User: This site on a Helicoverpa galectin mixes greasy side chains with polar backbone along its strands and loops. How can a nanobody cover the first while satisfying the second?

Target: MAAIDNTMKLLIKFPDGVYNGIKITVKGNIPSNAVRFAINLLCGSSTIEPEDIAFHLCPRFKEGRVVRNSRSHKEFKDEESAGGNPLSPGSSVEIEIECTDSAFKVKLNGSSFCEFKHRLPFDRITHLDVDGDLKLSHISF

Starting nanobody: QVQLVESGGGLVQAGGSLRLSCAASGFTSPILIMAWYRQAPGKEREWVAAIFVGNGSTKYADSVKGRFTISRDNAKNTVYLQMNSLKPEDTAVYYCYVVSQYQYWGQGTQVTVSA

Computed backbone of the complex, before any changes:
Amino acid sequence: MAAIDNTMKLLIKFPDGVYNGIKITVKGNIPSNAVRFAINLLCGSSTIEPEDIAFHLCPRFKEGRVVRNSRSHKEFKDEESAGGNPLSPGSSVEIEIECTDSAFKVKLNGSSFCEFKHRLPFDRITHLDVDGDLKLSHISF
Amino acid sequence: QVQLVESGGGLVQAGGSLRLSCAASGFTSPILIMAWYRQAPGKEREWVAAIFVGNGSTKYADSVKGRFTISRDNAKNTVYLQMNSLKPEDTAVYYCYVVSQYQYWGQGTQVTVSA
């Protein structure tokens, strides 16, 4: 009897991939000293090279904004950051990302926050990554 | 140390049933997802069933829907896979998969379904 302790970064495979209508829910507690956290929809699982990111969602508390972007060919592209940051360090959060045919629709704590038009095909997405200053309590999709 | 202990595999005739168990211990962060994957000879590892611990919802691969049931004993951090109406195509090594701070894999348990 044995378990293999896998120390790889948190990378959660989408067993059915990402499709029109999938809703990804992430809940957690934001530490009082939080600087930033990110949810990444990755096109691969490499821990050695930067994978393409179809959707990068990054609340940045020191900057007062929530950054939305993509990464392709190892480079982040044009940032979208309108709408400020309704999240606060020291509070809980529920983030819903819905994939539609045209965009990712984001709700923060039940309120619509932004849409991010697809830059990469969403059927390339294979993994969910959650990184940074968020203590996860729930993931579903 | 984190441990995943799988049990319940074996040899069974087509049409039969088996129940797999995976006992999870040593976690210091919340368990978010418990699941079963399988790998047949010469094939890639594929998911079979998952349970999302936070809301109790379950998902199944199309190939096992209606035959397999994933369930969890909340008190013991143990996930089960009840496999009914087994087919030779279900022959594989079955792996426990747990997501918490990281993703964790068990060593696997062999299930062999004879015609």

Expert: We can compare each variant with the parent sequence, the best design so far. All structures and binding effects here are computed, not measured. Numbering is sequential along each chain, without an antibody scheme.

User: Binder Gln101, in CDR3, grazes target Leu10. True or false: Q101W is predicted to outperform the parent sequence.

Expert: False, it underperforms. No reliable pose emerges, so the contacts cannot say why.

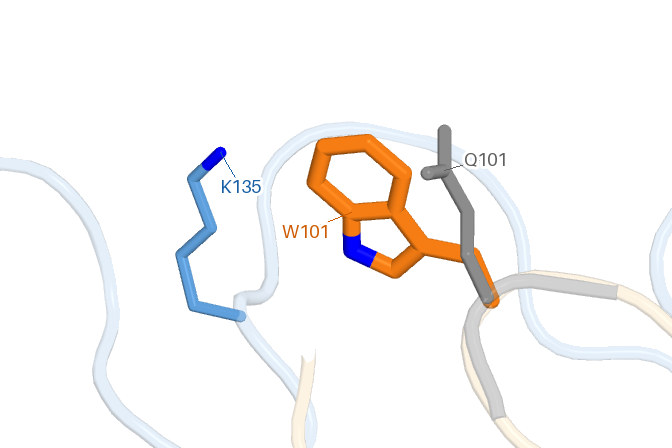
Q101W is overlaid on the parent pose near target Lys135, with the old side chain gray, the new one orange and target residues blue. Only one of the repeated predictions is pictured each time, with dashes for its possible hydrogen bonds; the description keeps to bonds found in a majority of the models.

User: Binder Lys59, in CDR2, rests against target Phe141 and hydrogen-bonds to its backbone. Is it correct that K59D improves predicted binding?

Expert: Incorrect; it does far worse, with no dependable pose. Aspartate cannot donate that hydrogen bond and may repel nearby target Asp16.

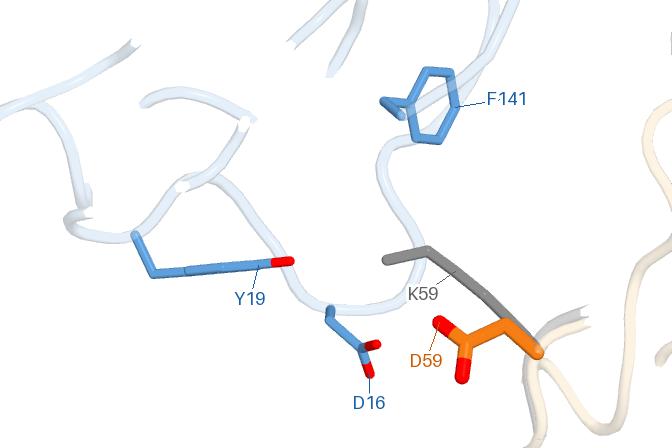
K59D is overlaid on the parent pose near target Asp16, Tyr19 and Phe141.

User: Binder Gln103, in CDR3, touches target Leu11 and hydrogen-bonds to its backbone. Does Q103Y give better predicted affinity?

Expert: No, poorer, and its placement is uncertain. Tyrosine probably cannot reproduce the amide's backbone bond.

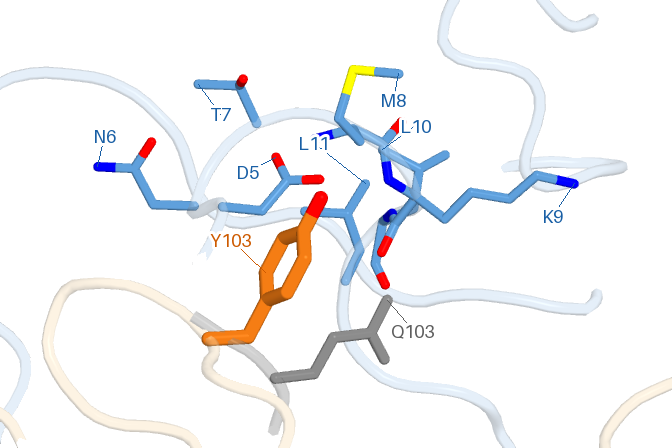
Q103Y is shown with target Asp5 through Leu11.

User: Binder Phe52, in CDR2, lies against target Ile139, Ser140 and Phe141. Is F52H expected to bind more tightly?

Expert: No, predicted binding is far weaker, with no settled pose. A smaller, more polar ring may cover this largely hydrophobic patch poorly.

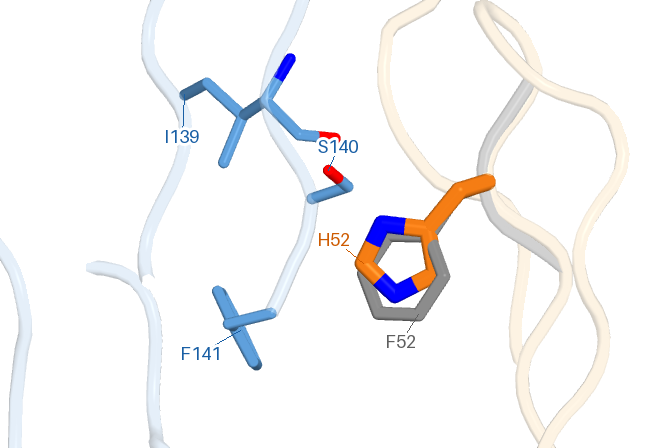
F52H is overlaid on the parent pose beside target Ile139, Ser140 and Phe141.

User: Binder Asn55, in CDR2, contacts target His138. Does N55S show enhanced computed affinity?

Expert: No, diminished. The geometry is uncertain, but serine may be too short to reach the target.

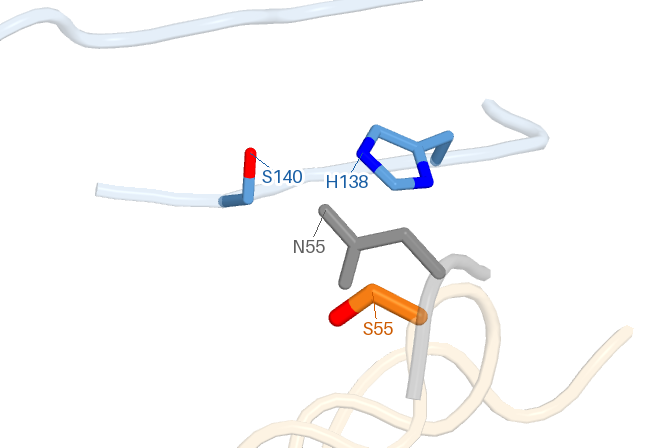
N55S is shown with target His138 and Ser140.

User: Binder Tyr102, in CDR3, leans on target Thr7 and Met8. True or false: Y102Q is predicted to beat the parent sequence.

Expert: True, and it is carried forward. Gln102 only brushes target Thr7, Met8 and Leu10, and binder Gln103 loses its packing against target Leu11, but binder Gln101 gains a hydrogen bond to the backbone of target Leu136. Removing the ring may let CDR3 settle against that strand.

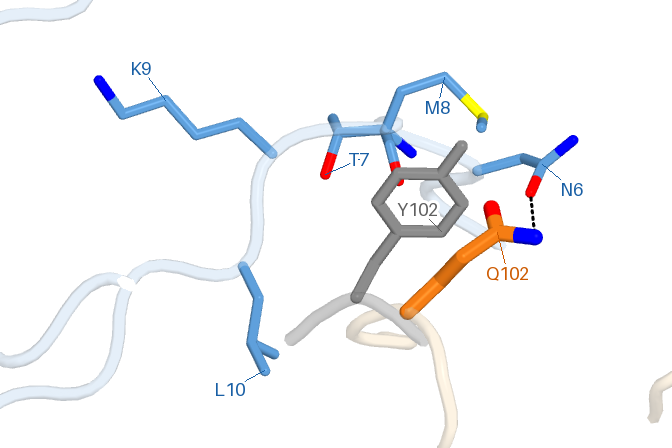
Y102Q is shown with target Asn6 through Leu10.

User: Binder Gln101 now hydrogen-bonds to the backbone of target Leu134 and Leu136 and touches Lys135. Is it correct that Q101W outperforms this new parent sequence?

Expert: Incorrect; predicted binding is far worse, without a trustworthy pose. Tryptophan likely sacrifices the bonds made by an amide that can both donate and accept.

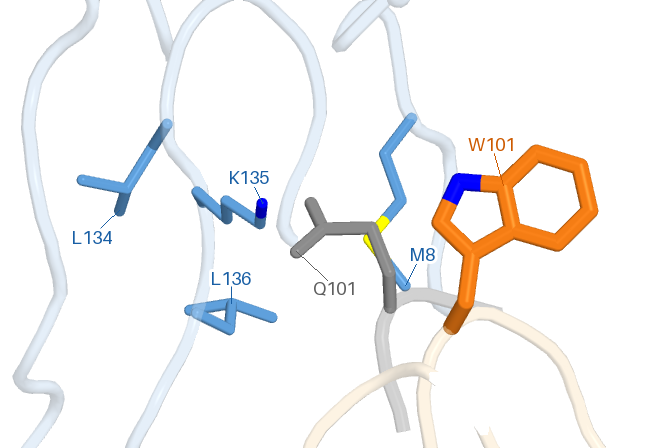
Q101W is shown with target Met8, Leu134, Lys135 and Leu136.

User: Binder Asn55 now only skims target His138 and Ser140. Does N55K give better predicted affinity?

Expert: No, about equal, so asparagine stays. Lys55 meets target Ser140, and binder Ile33 gains contact with target Ile139, yet these additions bring no clear benefit.

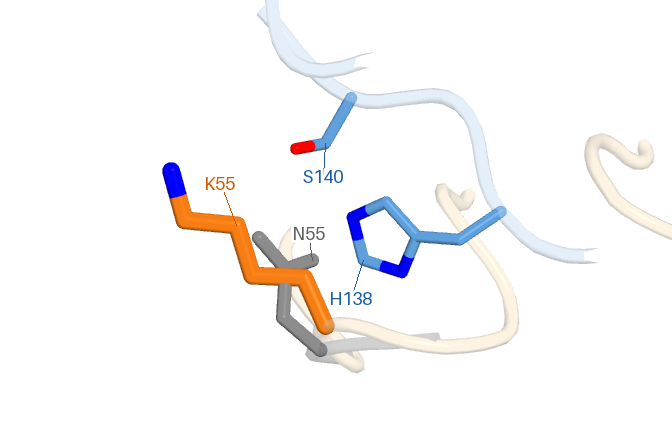
N55K is shown with target His138 and Ser140.

User: Binder Leu32, in CDR1, nestles against the target strand from Leu136 to Ile139. Is L32W expected to bind more tightly?

Expert: No, modelled binding is far weaker, and the pose is unresolved. The indole is probably too bulky for this space.

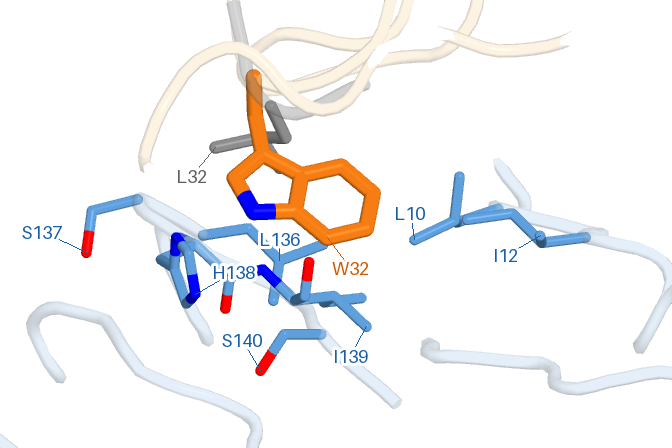
L32W is shown with target Leu10, Ile12 and Leu136 through Ser140.

User: Binder Phe52 currently covers target Ser140 and Phe141. Does F52E show enhanced computed affinity?

Expert: No, greatly diminished, with no reliable placement. Glutamate presumably loses the ring's packing and puts a charge against a greasy surface.

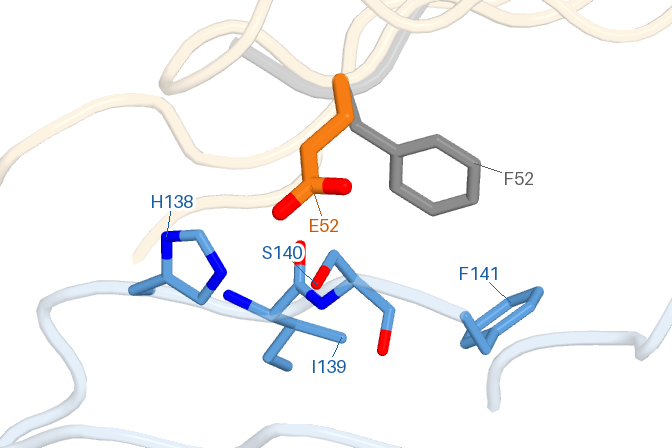
F52E is overlaid on the parent pose beside target His138 through Phe141.

User: L32G removes the binder side chain lying along target Leu136 to Ile139. True or false: it is predicted to outperform the parent sequence.

Expert: False, it falls far behind and has no convincing pose. Glycine likely leaves a gap and loosens the loop. Together with L32W, this suggests a need for a medium-sized hydrophobic residue.

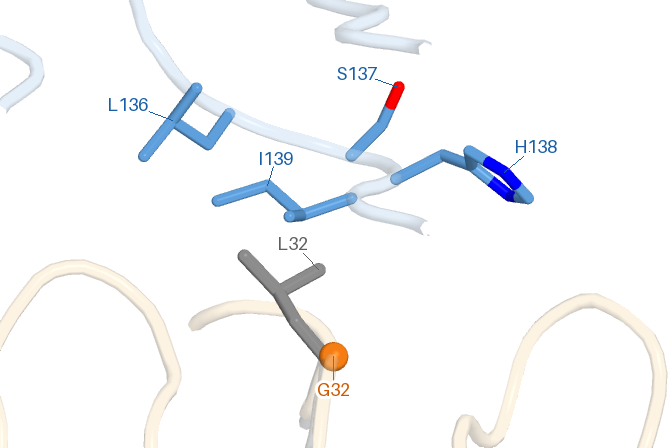
L32G is overlaid on the parent pose beside target Leu136 through Ile139.

User: Binder Gln103 now lightly contacts target Thr7, Lys9, Leu10 and Leu11. Is it correct that Q103E improves predicted binding?

Expert: Incorrect; it is on par, and glutamine stays. Glu103 grazes target Leu10 and Leu11, while binder Lys59 loses a salt bridge to target Asp16. The similar shape may explain the tolerance, and that bridge appears dispensable here.

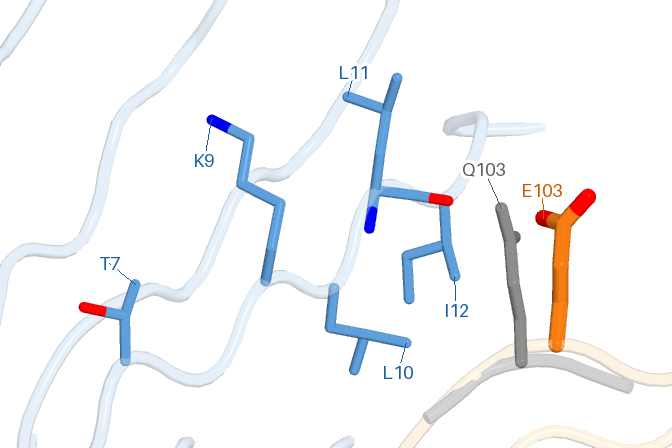
Q103E is shown with target Thr7 and Lys9 through Ile12.

User: F52W enlarges the binder ring resting on target Ser140 and Phe141. Does it give better predicted affinity?

Expert: No, far poorer, with an uncertain pose. Since histidine and glutamate also fare badly, the patch seems to need phenylalanine's size as well as its nonpolar character.

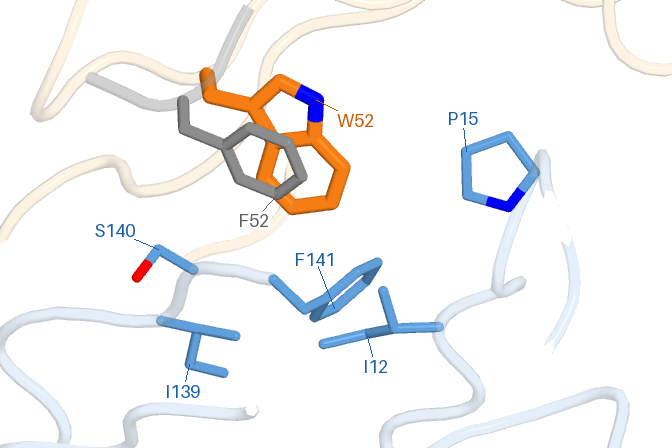
F52W is shown with target Ile12, Pro15 and Ile139 through Phe141.

User: Q101Y replaces the binder amide bonded to the backbone of target Leu134 and Leu136. Is this variant expected to bind more tightly?

Expert: No, predicted binding is weaker. Tyr101 lies against target Met8 instead, which apparently does not repay the lost hydrogen bonds.

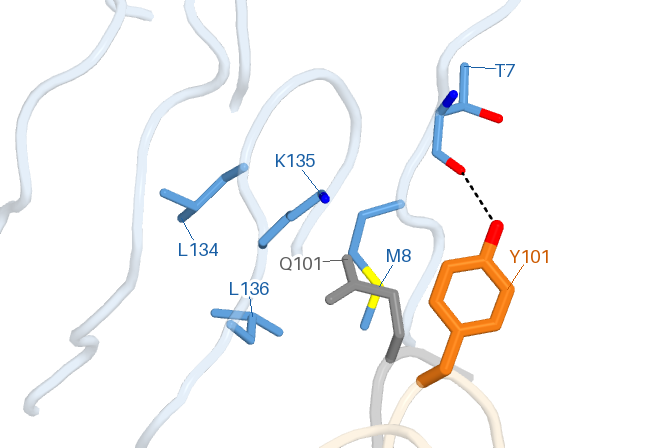
Q101Y is shown with target Thr7, Met8 and Leu134 through Leu136.

User: Binder Val99, in CDR3, presses against target Leu10 and Ile12. Does V99A show enhanced computed affinity?

Expert: Yes, greatly enhanced, and this becomes the parent sequence. Ala99 still contacts target Ile12. Binder Pro30 now meets target Ser137, binder Tyr97 hydrogen-bonds to the backbone of target Leu11, and binder Gln103 reaches target Met8. The smaller side chain may let the surrounding surface seat more closely.

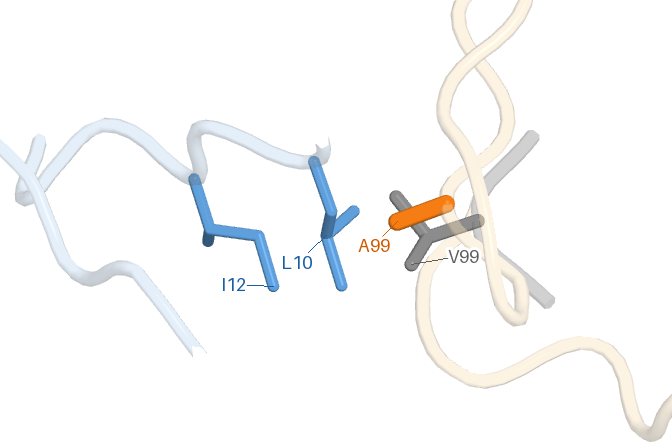
V99A is shown with target Leu10 and Ile12.

User: Here binder Gln101 keeps its backbone bonds to target Leu134 and Leu136 and rests against Leu136. True or false: Q101W is predicted to outperform this parent sequence.

Expert: False, it does far worse. Trp101 touches target Lys135 and bonds to the Leu136 backbone, but not to Leu134. The pose shifts: binder Asn55 gains target His138, while binder Pro30, Tyr97 and Ala99 lose their respective contacts with target Ser137, Leu11 and Ile12. The large ring probably disrupts the close fit.

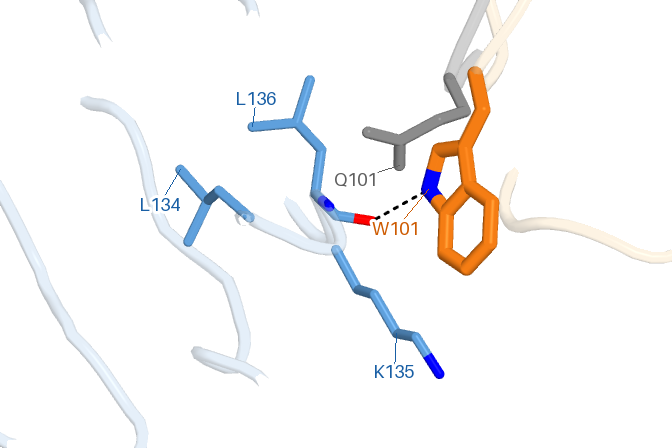
Q101W is shown with target Leu134, Lys135 and Leu136.

User: Which design comes out best overall?

Expert: Y102Q/V99A, which is predicted to bind far better than the start and has a confidently modelled interface.

Its sequence: QVQLVESGGGLVQAGGSLRLSCAASGFTSPILIMAWYRQAPGKEREWVAAIFVGNGSTKYADSVKGRFTISRDNAKNTVYLQMNSLKPEDTAVYYCYVASQQQYWGQGTQVTVSA

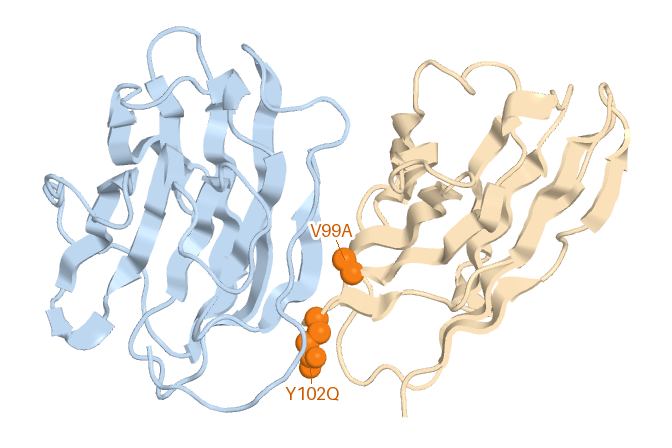
The whole Y102Q/V99A complex is shown with the target pale blue, the binder pale orange and the changed side chains as orange spheres.

User: What does this target want from a binder?

Expert: The predictions favor closely sized hydrophobic side chains along target Leu136 to Phe141: leucine at binder position 32 and phenylalanine at 52. They also favor hydrogen bonds to the target's backbone, from binder Lys59 to Phe141, binder Gln101 to Leu134 and Leu136, and binder Tyr97 and Gln103 to Leu11. In CDR3, they prefer a small alanine at 99, facing target Ile12, and glutamine over tyrosine at 102.

In the binder, they argue against aromatic rings at 101 or 103, aspartate at 59, serine at 55, glycine or tryptophan at 32, and a polar, charged or larger replacement at 52.